# Reshaping a nanobody against a sunflower B3-domain protein

The target was a B3-domain family transcription factor from Helianthus annuus, possibly a single domain of the full protein.

Target sequence: MTETSSSIREPSFCRHLNRADEFIMALPSDATTKLWGVYKAPTNVLIETDDGRKFIVYISEAKGMFFLFNGWSDVITHLGIIFGSFVIFTPLDSTRFKLTYFVNGLLI

Starting nanobody (VHH), numbered sequentially along the chain: EVQLVESGGGLVQAGESLRLSCAASGSISKYEILGWYRQPPGKQREGVAAIYRQVGPIYAESVKGRFAISKANAKNTVYLQMNSLRPEDTAVYYCKVADETSQYWGQGTQVTVSS

Predicted starting complex, target first:
């Protein structure tokens, strides 16, 4: 495999979703610091699935923590993600995440 | 199960203020998230403000600096102070609470802001 472009390689992070996470989900501070630093979170991110669906989700901030808020419940609903699902976010760049998810232990 | 009842909506002119209340039938201190959504006419429901796990208030960018969420655990009530209202704030406003296993919605209260 020949690399023809440079990329920022940040590790995936995961979440075992609970009911509160369906409303608003905190992003791990470790991940957001690596992606955005303290001052440069984007207004929104693009969440992409393997089957090509894309969702715009807005980033909210409080006390230096960042959250998926406006738009996040639409992702949950459209993908059929339920509480107890396991989700993995893989940064594609500073504004795009690939979302992989398991419902009832099955990769979707 | 908790029931949530919103109040304080109404018709106001642009630039005015309203305070919404959300009275819960039981304790709100157990919930990790207390918040407000709104549904503008003909649009999808959108997040407005939330209090997350004692971190404090989180706001949608469109309301930041104008709206203030708060709570009174002793009264089992969540509040939304809405200042400098604009016609685009016109919506049905819903209270929501959630913890690890449960979530509950109120029935909504109409806010209409005329120019």
């Amino acid at each position: 495999m020949t690399e023809t472009s440079s990329s920022i390689r940040e590790p995936s992070f995961c979440r075992h979703l609970n009911r509160a996470d369906e409303f608003i989900m905190a992003l791990p501070s470790d991940a957001t610091t690596k992606l955005w630093g303290v001052y440069k979170a984007p207004t929104n991110v693009l969440i992409e699935t393997d089957d090509g669906r894309k969702f715009i989700v807005y980033i909210s901030e409080a006390k230096g923590m960042f959250f998926l808020f406006n738009g996040w419940s639409d992702v949950i609903t459209h993908l059929g993600i339920i509480f107890g699902s396991f989700v993995i976010f893989t940064p594609l760049d500073s504004t795009r995440f690939k979302l992989t998810y398991f419902v009832n232990g099955l990769l979707i | 199960e908790v029931q949530l009842v919103e109040s304080g909506g109404g018709l106001v002119q642009a630039g005015e203020s309203l305070r919404l209340s959300c009275a819960a039938s039981g304790s709100i201190s157990k919930y990790e998230i207390l918040g407000w959504y709104r549904q503008p006419p003909g649009k999808q429901r959108e997040g407005v403000a939330a209090i997350y796990r004692q971190v404090g208030p989180i706001y949608a960018e469109s309301v930041k600096g104008r709206f203030a969420i708060s709570k009174a655990n002793a009264k089992n009530t969540v509040y939304l102070q809405m200042n400098s209202l604009r016609p685009e704030d016109t919506a049905v406003y819903y209270c929501k609470v959630a913890d690890e296993t449960s979530q509950y919605w109120g029935q909504g209260t109409q806010v209409t802001v005329s120019s």

All structures and effects described here were computed rather than measured, and remain plausible but unconfirmed predictions.

## Design 1: E100A/S102T

The complex formed with the binder bearing E100A/S102T was predicted to be about as tight as the starting one. Like Glu100 before it, Ala100 in CDR3 rested against the target's Asn18 and shared a backbone hydrogen bond with Arg19, a bond that requires no particular side chain. Position 102 only grazed Arg19 as either serine or threonine. The starting nanobody remained the current lead.

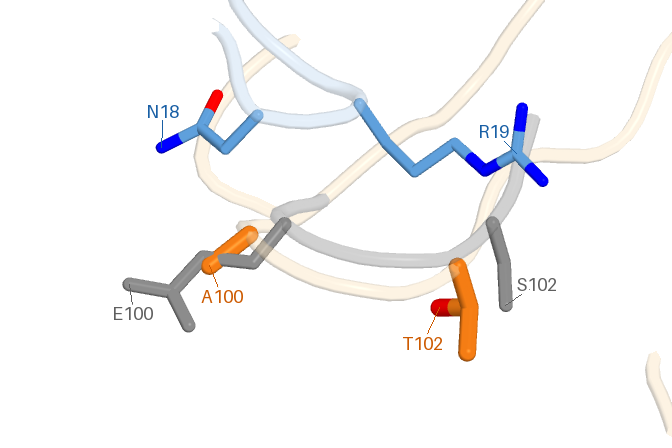
E100A/S102T beside the target's Asn18 and Arg19, with old side chains in gray, new ones in orange and target residues in blue. Only one of the repeated predictions is pictured each time, with dashes for its possible hydrogen bonds; the text goes by what most predictions agree on, which may be fewer bonds.

## Design 2: E32K

There was reason to expect that E32K would strengthen binding, and it was carried forward. In CDR1, Glu32 had leaned on the target's Ala20, whereas Lys32 only brushed Asn18 and Ala20. Elsewhere, the binder's Gln103 gained contact with the target's Phe23. Lighter contact hardly explained an improvement, but removing a negative charge near the target's acidic Asp21 may have helped.

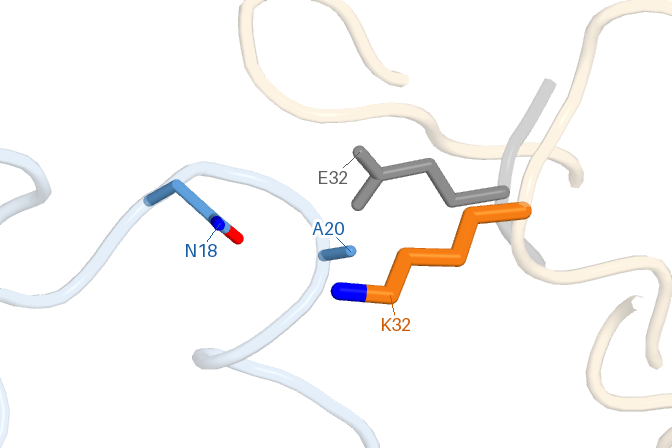
E32K with the target's Asn18 and Ala20.

## Design 3: E100A

When E100A was introduced alone, the modelled complex was about as tight as with the current lead, which was retained. Ala100 preserved the contact with the target's Asn18 and the backbone bond to Arg19, although the binder's Gln103 slipped off Phe23. The glutamate's carboxylate appeared dispensable.

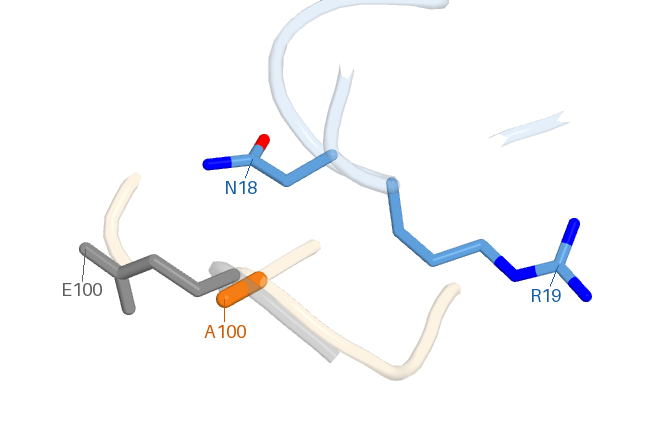
E100A with the target's Asn18 and Arg19.

## Design 4: Y59F

The binder bearing Y59F was predicted to hold the target much as the current lead did, and was not adopted. Tyr59 in CDR2 had lightly touched the target's Ser60 and Phe69. Phe59 made a backbone hydrogen bond to Ser60, but neither this nor the loss of the hydroxyl seemed to matter much.

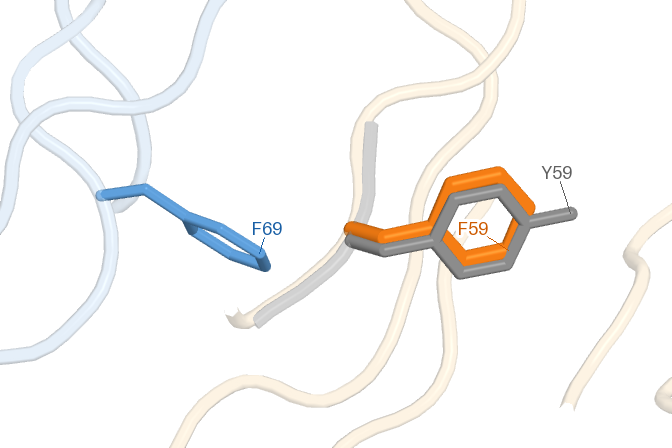
Y59F with the target's Phe69.

## Design 5: Y52K

Y52K was expected to make binding neither stronger nor weaker, so Tyr52 stayed. This CDR2 ring had lain against the target's Ile24 and Phe67, while lysine reached only Phe67. The binder's Val55 and Ile58 also lost contact with the target's Ala62 and Phe69, respectively. Lysine's flexible hydrocarbon stem may have partly substituted for the ring, though the contacts did not explain why these losses cost so little.

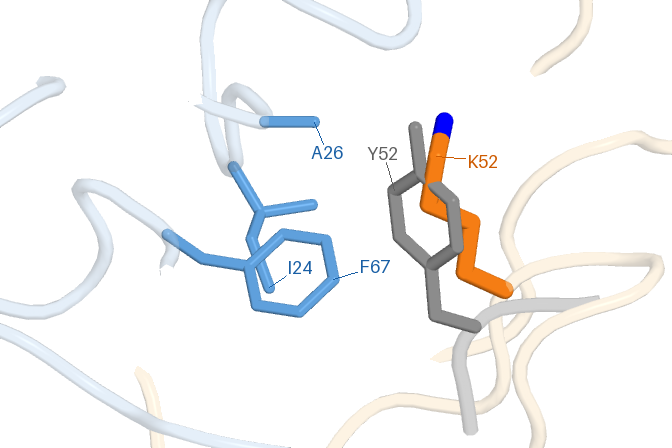
Y52K with the target's Ile24, Ala26 and Phe67.

## Design 6: I33K/E100L

When I33K/E100L was introduced, the computed complex was weaker, and the pair was dropped. Ile33 in CDR1 had made nonpolar contact with the target's Ala20 and Ile24. Lys33 still touched Ala20, hydrogen-bonded to the backbone of both residues and formed a salt bridge with Asp21.

However, Leu100 only skimmed the target's Asn18 and lacked the backbone bond to Arg19. The binder's Asp99 lost its backbone bond to Ala20, and Gln103 left Phe23. The new polar contacts apparently could not compensate for a loosened CDR3, although neither replacement could be blamed alone.

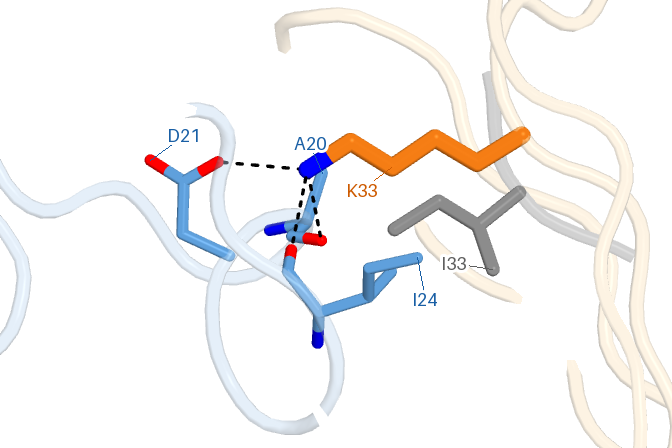
I33K with the target's Ala20, Asp21 and Ile24.

## Design 7: I33V

The complex with the binder bearing I33V was predicted to be no different in strength, leaving the current lead in place. Val33 kept the target's Ile24 and exchanged Ala20 for Phe23, while the binder's Ile58 lost Phe69 and Gln103 lost Phe23. A smaller branched hydrocarbon seemed adequate for this nonpolar patch.

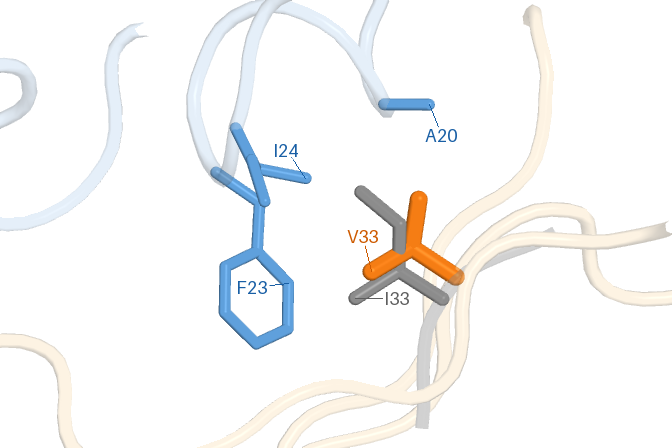
I33V with the target's Ala20, Phe23 and Ile24.

## Design 8: G56Y

There was reason to expect stronger binding from G56Y, which joined Lys32 in the current lead. Gly56 in CDR2 had made no lasting contact, but Tyr56 spread across the target's Ala62, Lys63, Met65 and Phe67. A broad ring probably suited this surface of nonpolar side chains and lysine stem.

The binder's Val55 gave up Ala62 and Met65, and its framework Tyr37 stopped pressing on Phe23. In return, Lys32 formed a salt bridge with the target's Asp21, Tyr52 reached Ala26 and Ile58 reached Ser60.

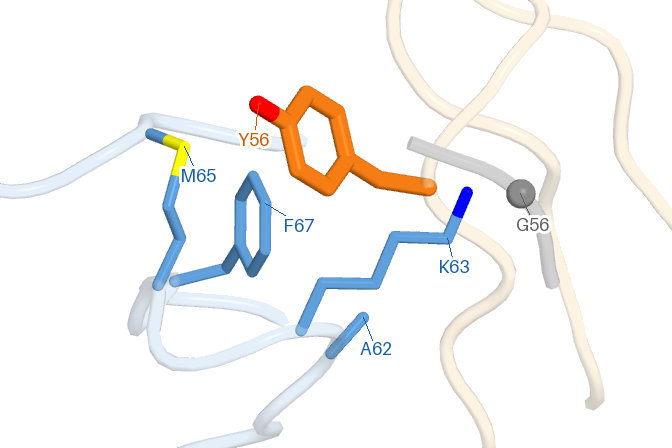
G56Y with the target's Ala62, Lys63, Met65 and Phe67.

## Design 9: D99S

When D99S was introduced, predicted binding was essentially unchanged, and Asp99 was kept. Both versions of this CDR3 residue bonded to the target's Ala20 from backbone to backbone, suggesting that the loop's path mattered more here than its charge.

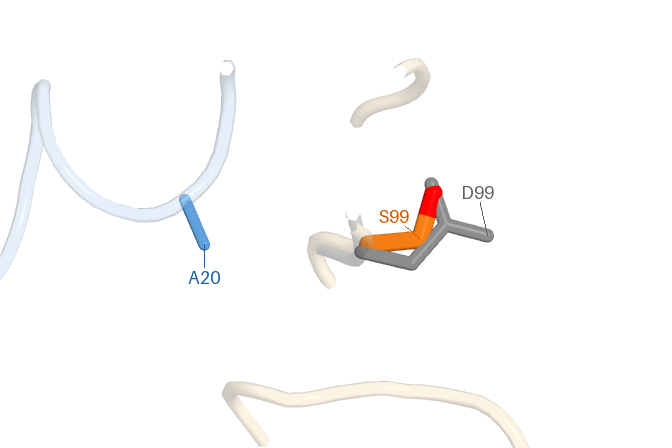
D99S with the target's Ala20.

## Design 10: I33L/T101P

The complex with the binder bearing I33L/T101P was predicted to be looser than with the current lead, and the design was set aside. Leu33 kept the target's Ala20 and Ile24 and added Phe23. In CDR3, Thr101 had only grazed the target's Arg19, whereas Pro101 made a backbone hydrogen bond to it and met Phe83.

Against these gains, the binder lost the Lys32 salt bridge, the Ile58 contact with the target's Ser60 and the Asp99 backbone bond to Ala20. Proline's rigidity or leucine's different branching could have displaced the loops.

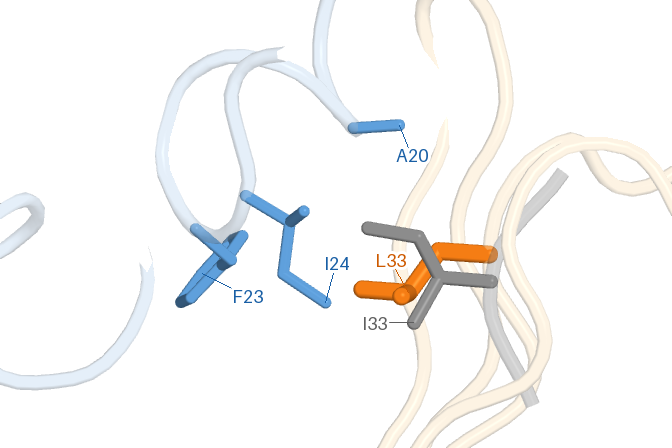
I33L with the target's Ala20, Phe23 and Ile24.

## Design 11: I33M/S102W

I33M/S102W was expected to make binding much weaker, and was discarded. Met33 contacted the target's Phe23 and Ile24 but left Ala20, while Trp102, like serine, merely brushed Arg19. The binder's Tyr37 regained Phe23, and Thr101 made a backbone bond to Arg19. These contacts did not account for so large a decline, especially as valine at 33 had made the same exchange harmlessly.

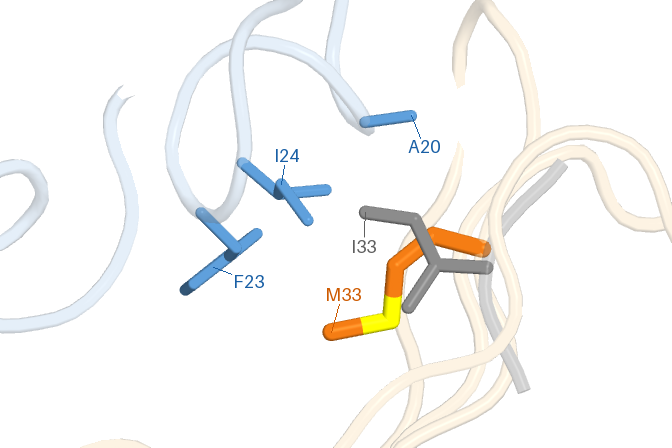
I33M with the target's Ala20, Phe23 and Ile24.

## Design 12: Y59F

When Y59F was introduced again, now alongside Tyr56, the modelled complex was no tighter or looser, and the current lead stood. Tyrosine and phenylalanine made the same backbone hydrogen bond to the target's Ser60, so the hydroxyl again looked unnecessary.

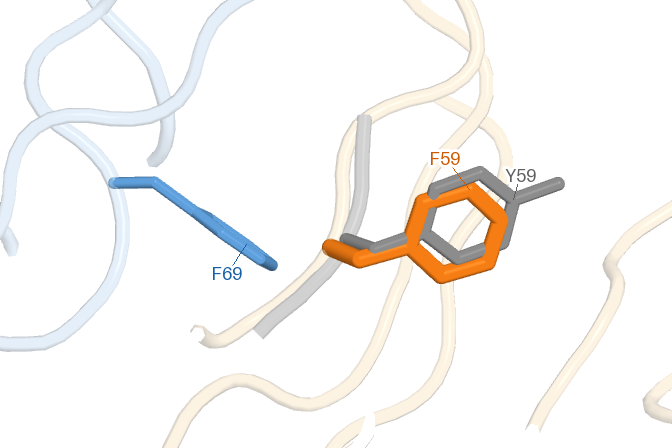
Y59F with the target's Phe69.

## Design 13: Y52R

The complex with the binder bearing Y52R was predicted to be far looser, so Tyr52 was retained. Arginine kept the target's Phe67 but lost Ile24 and Ala26. The binder also lost the Lys32 salt bridge, the Ile33 contact with Ile24 and the Val55 backbone bond to Lys63. Its Tyr37 and Trp105 met the target's Phe23, and Gln103 hydrogen-bonded to Glu22, apparently without compensating.

Since lysine had been tolerated, positive charge alone was an unlikely explanation. Arginine's bulkier tip may have fitted poorly, or the position may have become more demanding once Tyr56 was present.

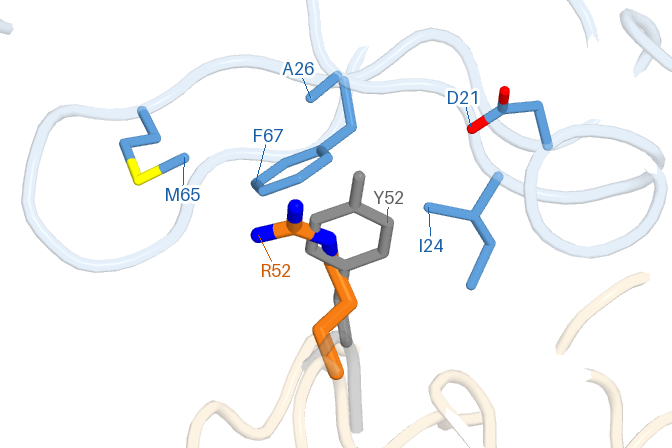
Y52R with the target's Asp21, Ile24, Ala26, Met65 and Phe67.

## Design 14: V55I/Y59N

There was reason to expect neither stronger nor weaker binding from V55I/Y59N, and it was not carried forward. Both CDR2 positions kept their backbone hydrogen bonds, Ile55 to the target's Lys63 and Asn59 to Ser60, which probably explained their tolerance. New contacts from the binder's Tyr37 and Ala50 to the target's Phe69 brought no evident benefit.

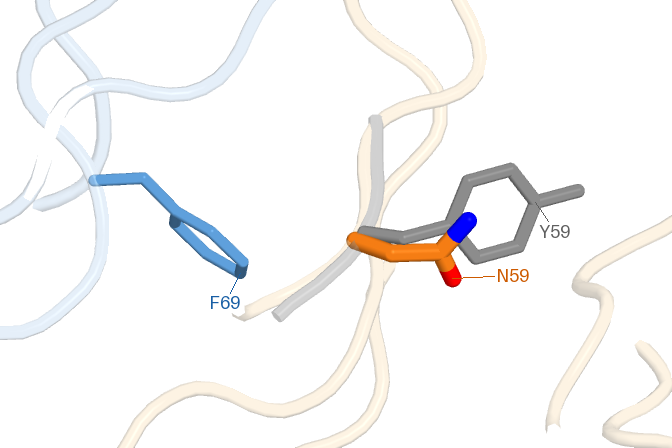
Y59N with the target's Phe69.

## Design 15: P57W/Q103E

When P57W/Q103E was introduced, the computed complex was about as tight as before, and the current lead stayed. In CDR2, Pro57 had skimmed the target's Glu61, Ala62 and Lys63, and the much larger tryptophan only skimmed the first two. In CDR3, Glu103 lay against the target's Arg19 and Phe23 as glutamine had, forming no salt bridge despite its charge. The binder's Tyr37 picked up Phe69.

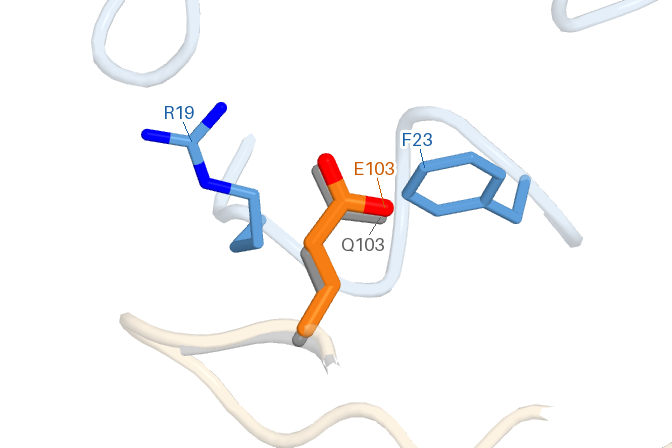
Q103E with the target's Arg19 and Phe23.

## Design 16: K32Q/Q103D

The complex with the binder bearing K32Q/Q103D was predicted to be tighter, and this design became the current lead. Gln32 kept the target's Ala20 and traded lysine's salt bridge to Asp21 for hydrogen bonds to both Asn18 and Asp21, as suits an amide that can donate and accept. Asp103 kept Phe23 and turned the contact with Arg19 into a salt bridge. Its shorter side chain may have placed the charge better than glutamate had, but the two replacements' contributions could not be separated.

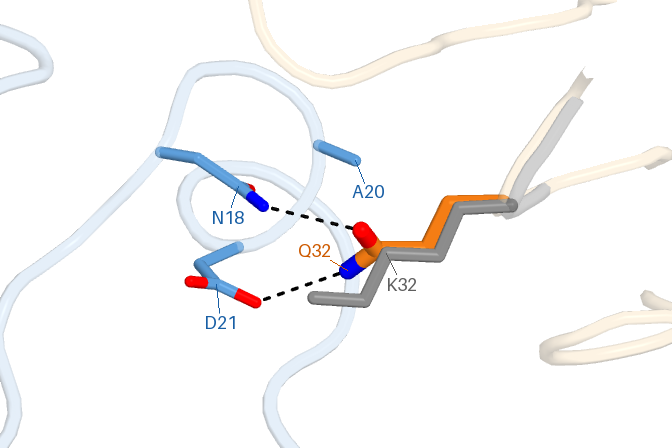
K32Q with the target's Asn18, Ala20 and Asp21.

## Design 17: E100R

E100R was expected to leave binding much the same, and Glu100 was kept. Despite the charge reversal, Arg100 retained the contact with the target's Asn18 and the backbone bond to Arg19. As with alanine, the main chain seemed to do the work.

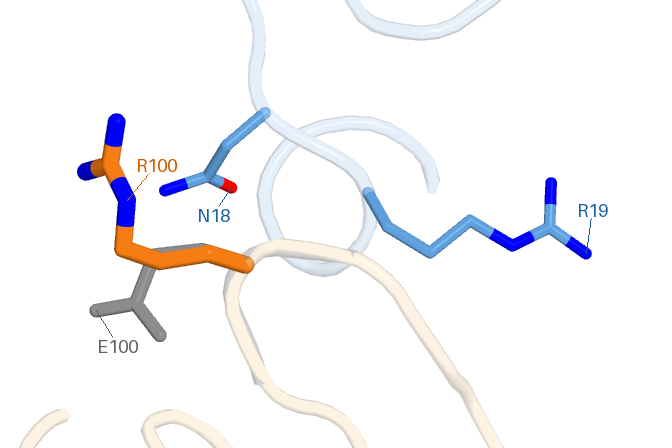
E100R with the target's Asn18 and Arg19.

## Design 18: Y56A/D103N

When Y56A/D103N was introduced, the modelled complex was much weaker, and the current lead was retained. Ala56 lost the target's Phe67 and only grazed Ala62, Lys63 and Met65. Neutral Asn103 kept Phe23 but lost the salt bridge to Arg19. The binder's Trp105 gained Phe23, but Gln32 lost its hydrogen bonds and framework Gly47 lost a backbone bond to the target's Asn70. Removing the ring and the charge together probably loosened both CDR2 and CDR3.

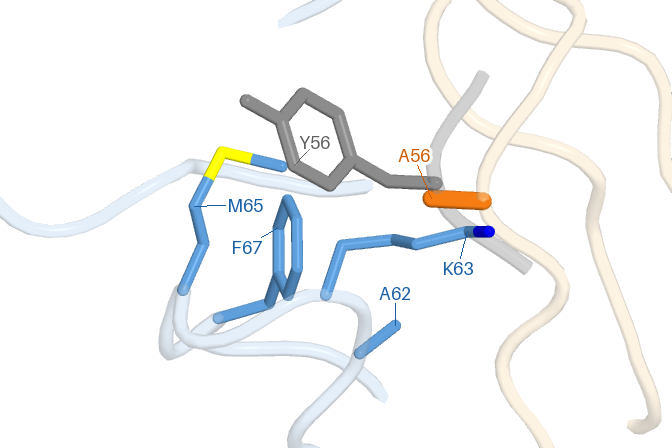
Y56A with the target's Ala62, Lys63, Met65 and Phe67.

## Design 19: Y56I/D103G

The complex with the binder bearing Y56I/D103G was predicted to be looser, and the pair was not adopted. Of the target residues that tyrosine had covered, Ile56 kept only Lys63. Gly103 left Phe23 and merely brushed Arg19, and the Gln32 and Gly47 hydrogen bonds again disappeared. A branched hydrocarbon seemed unable to match the ring's reach, although the missing aspartate could also have caused the decline.

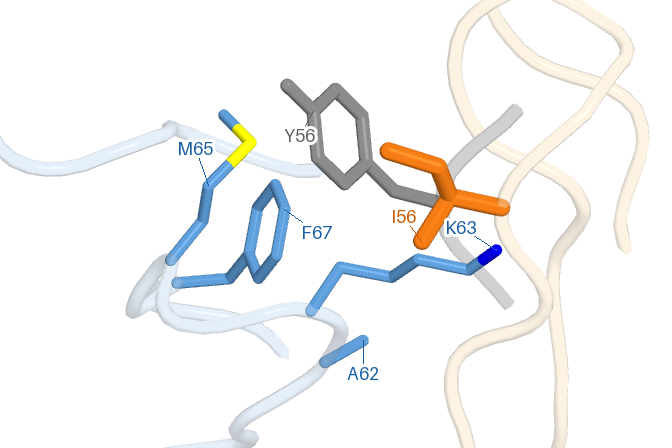
Y56I with the target's Ala62, Lys63, Met65 and Phe67.

## What this target wants from a binder

Design 16 was the best overall. It differed from the start by E32Q/G56Y/Q103D and was predicted to bind far more strongly, with a confidently modelled interface.

Final sequence: EVQLVESGGGLVQAGESLRLSCAASGSISKYQILGWYRQPPGKQREGVAAIYRQVYPIYAESVKGRFAISKANAKNTVYLQMNSLRPEDTAVYYCKVADETSDYWGQGTQVTVSS

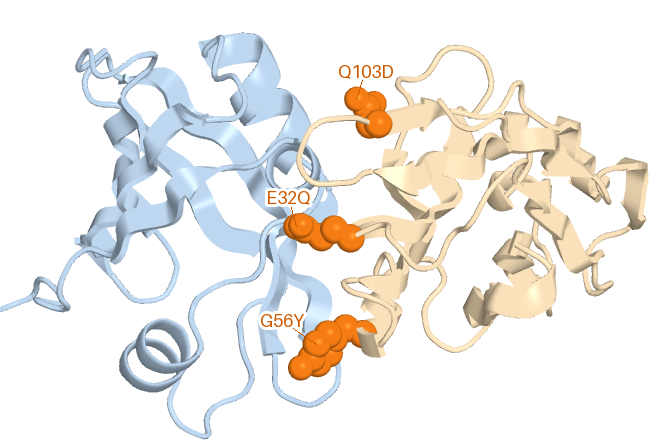
The whole final complex, with the target in pale blue, the binder in pale orange and side chains that differ from the start as orange spheres.

The predictions favored covering the target's nonpolar surface with CDR2: a broad aromatic ring at 56 over Ala62, Lys63, Met65 and Phe67, supported by Tyr52 and Ile58 around Ile24 and Phe67. Binder position 33 was suited by isoleucine or valine near Ile24.

Around the target's Asn18 to Asp21, they favored a hydrogen-bonding amide at binder position 32 together with a short acid at 103 facing Arg19. Backbone hydrogen bonds from binder positions 55, 59, 99 and 100 tolerated several side chains but gained nothing evident from them.

The predictions argued against arginine at 52, against shrinking Tyr56 while neutralizing Asp103, and against pairing changes at 33 with leucine, proline or tryptophan in CDR3. Extra contacts did not rescue designs that gave up the CDR3 backbone's hold on the target's Ala20.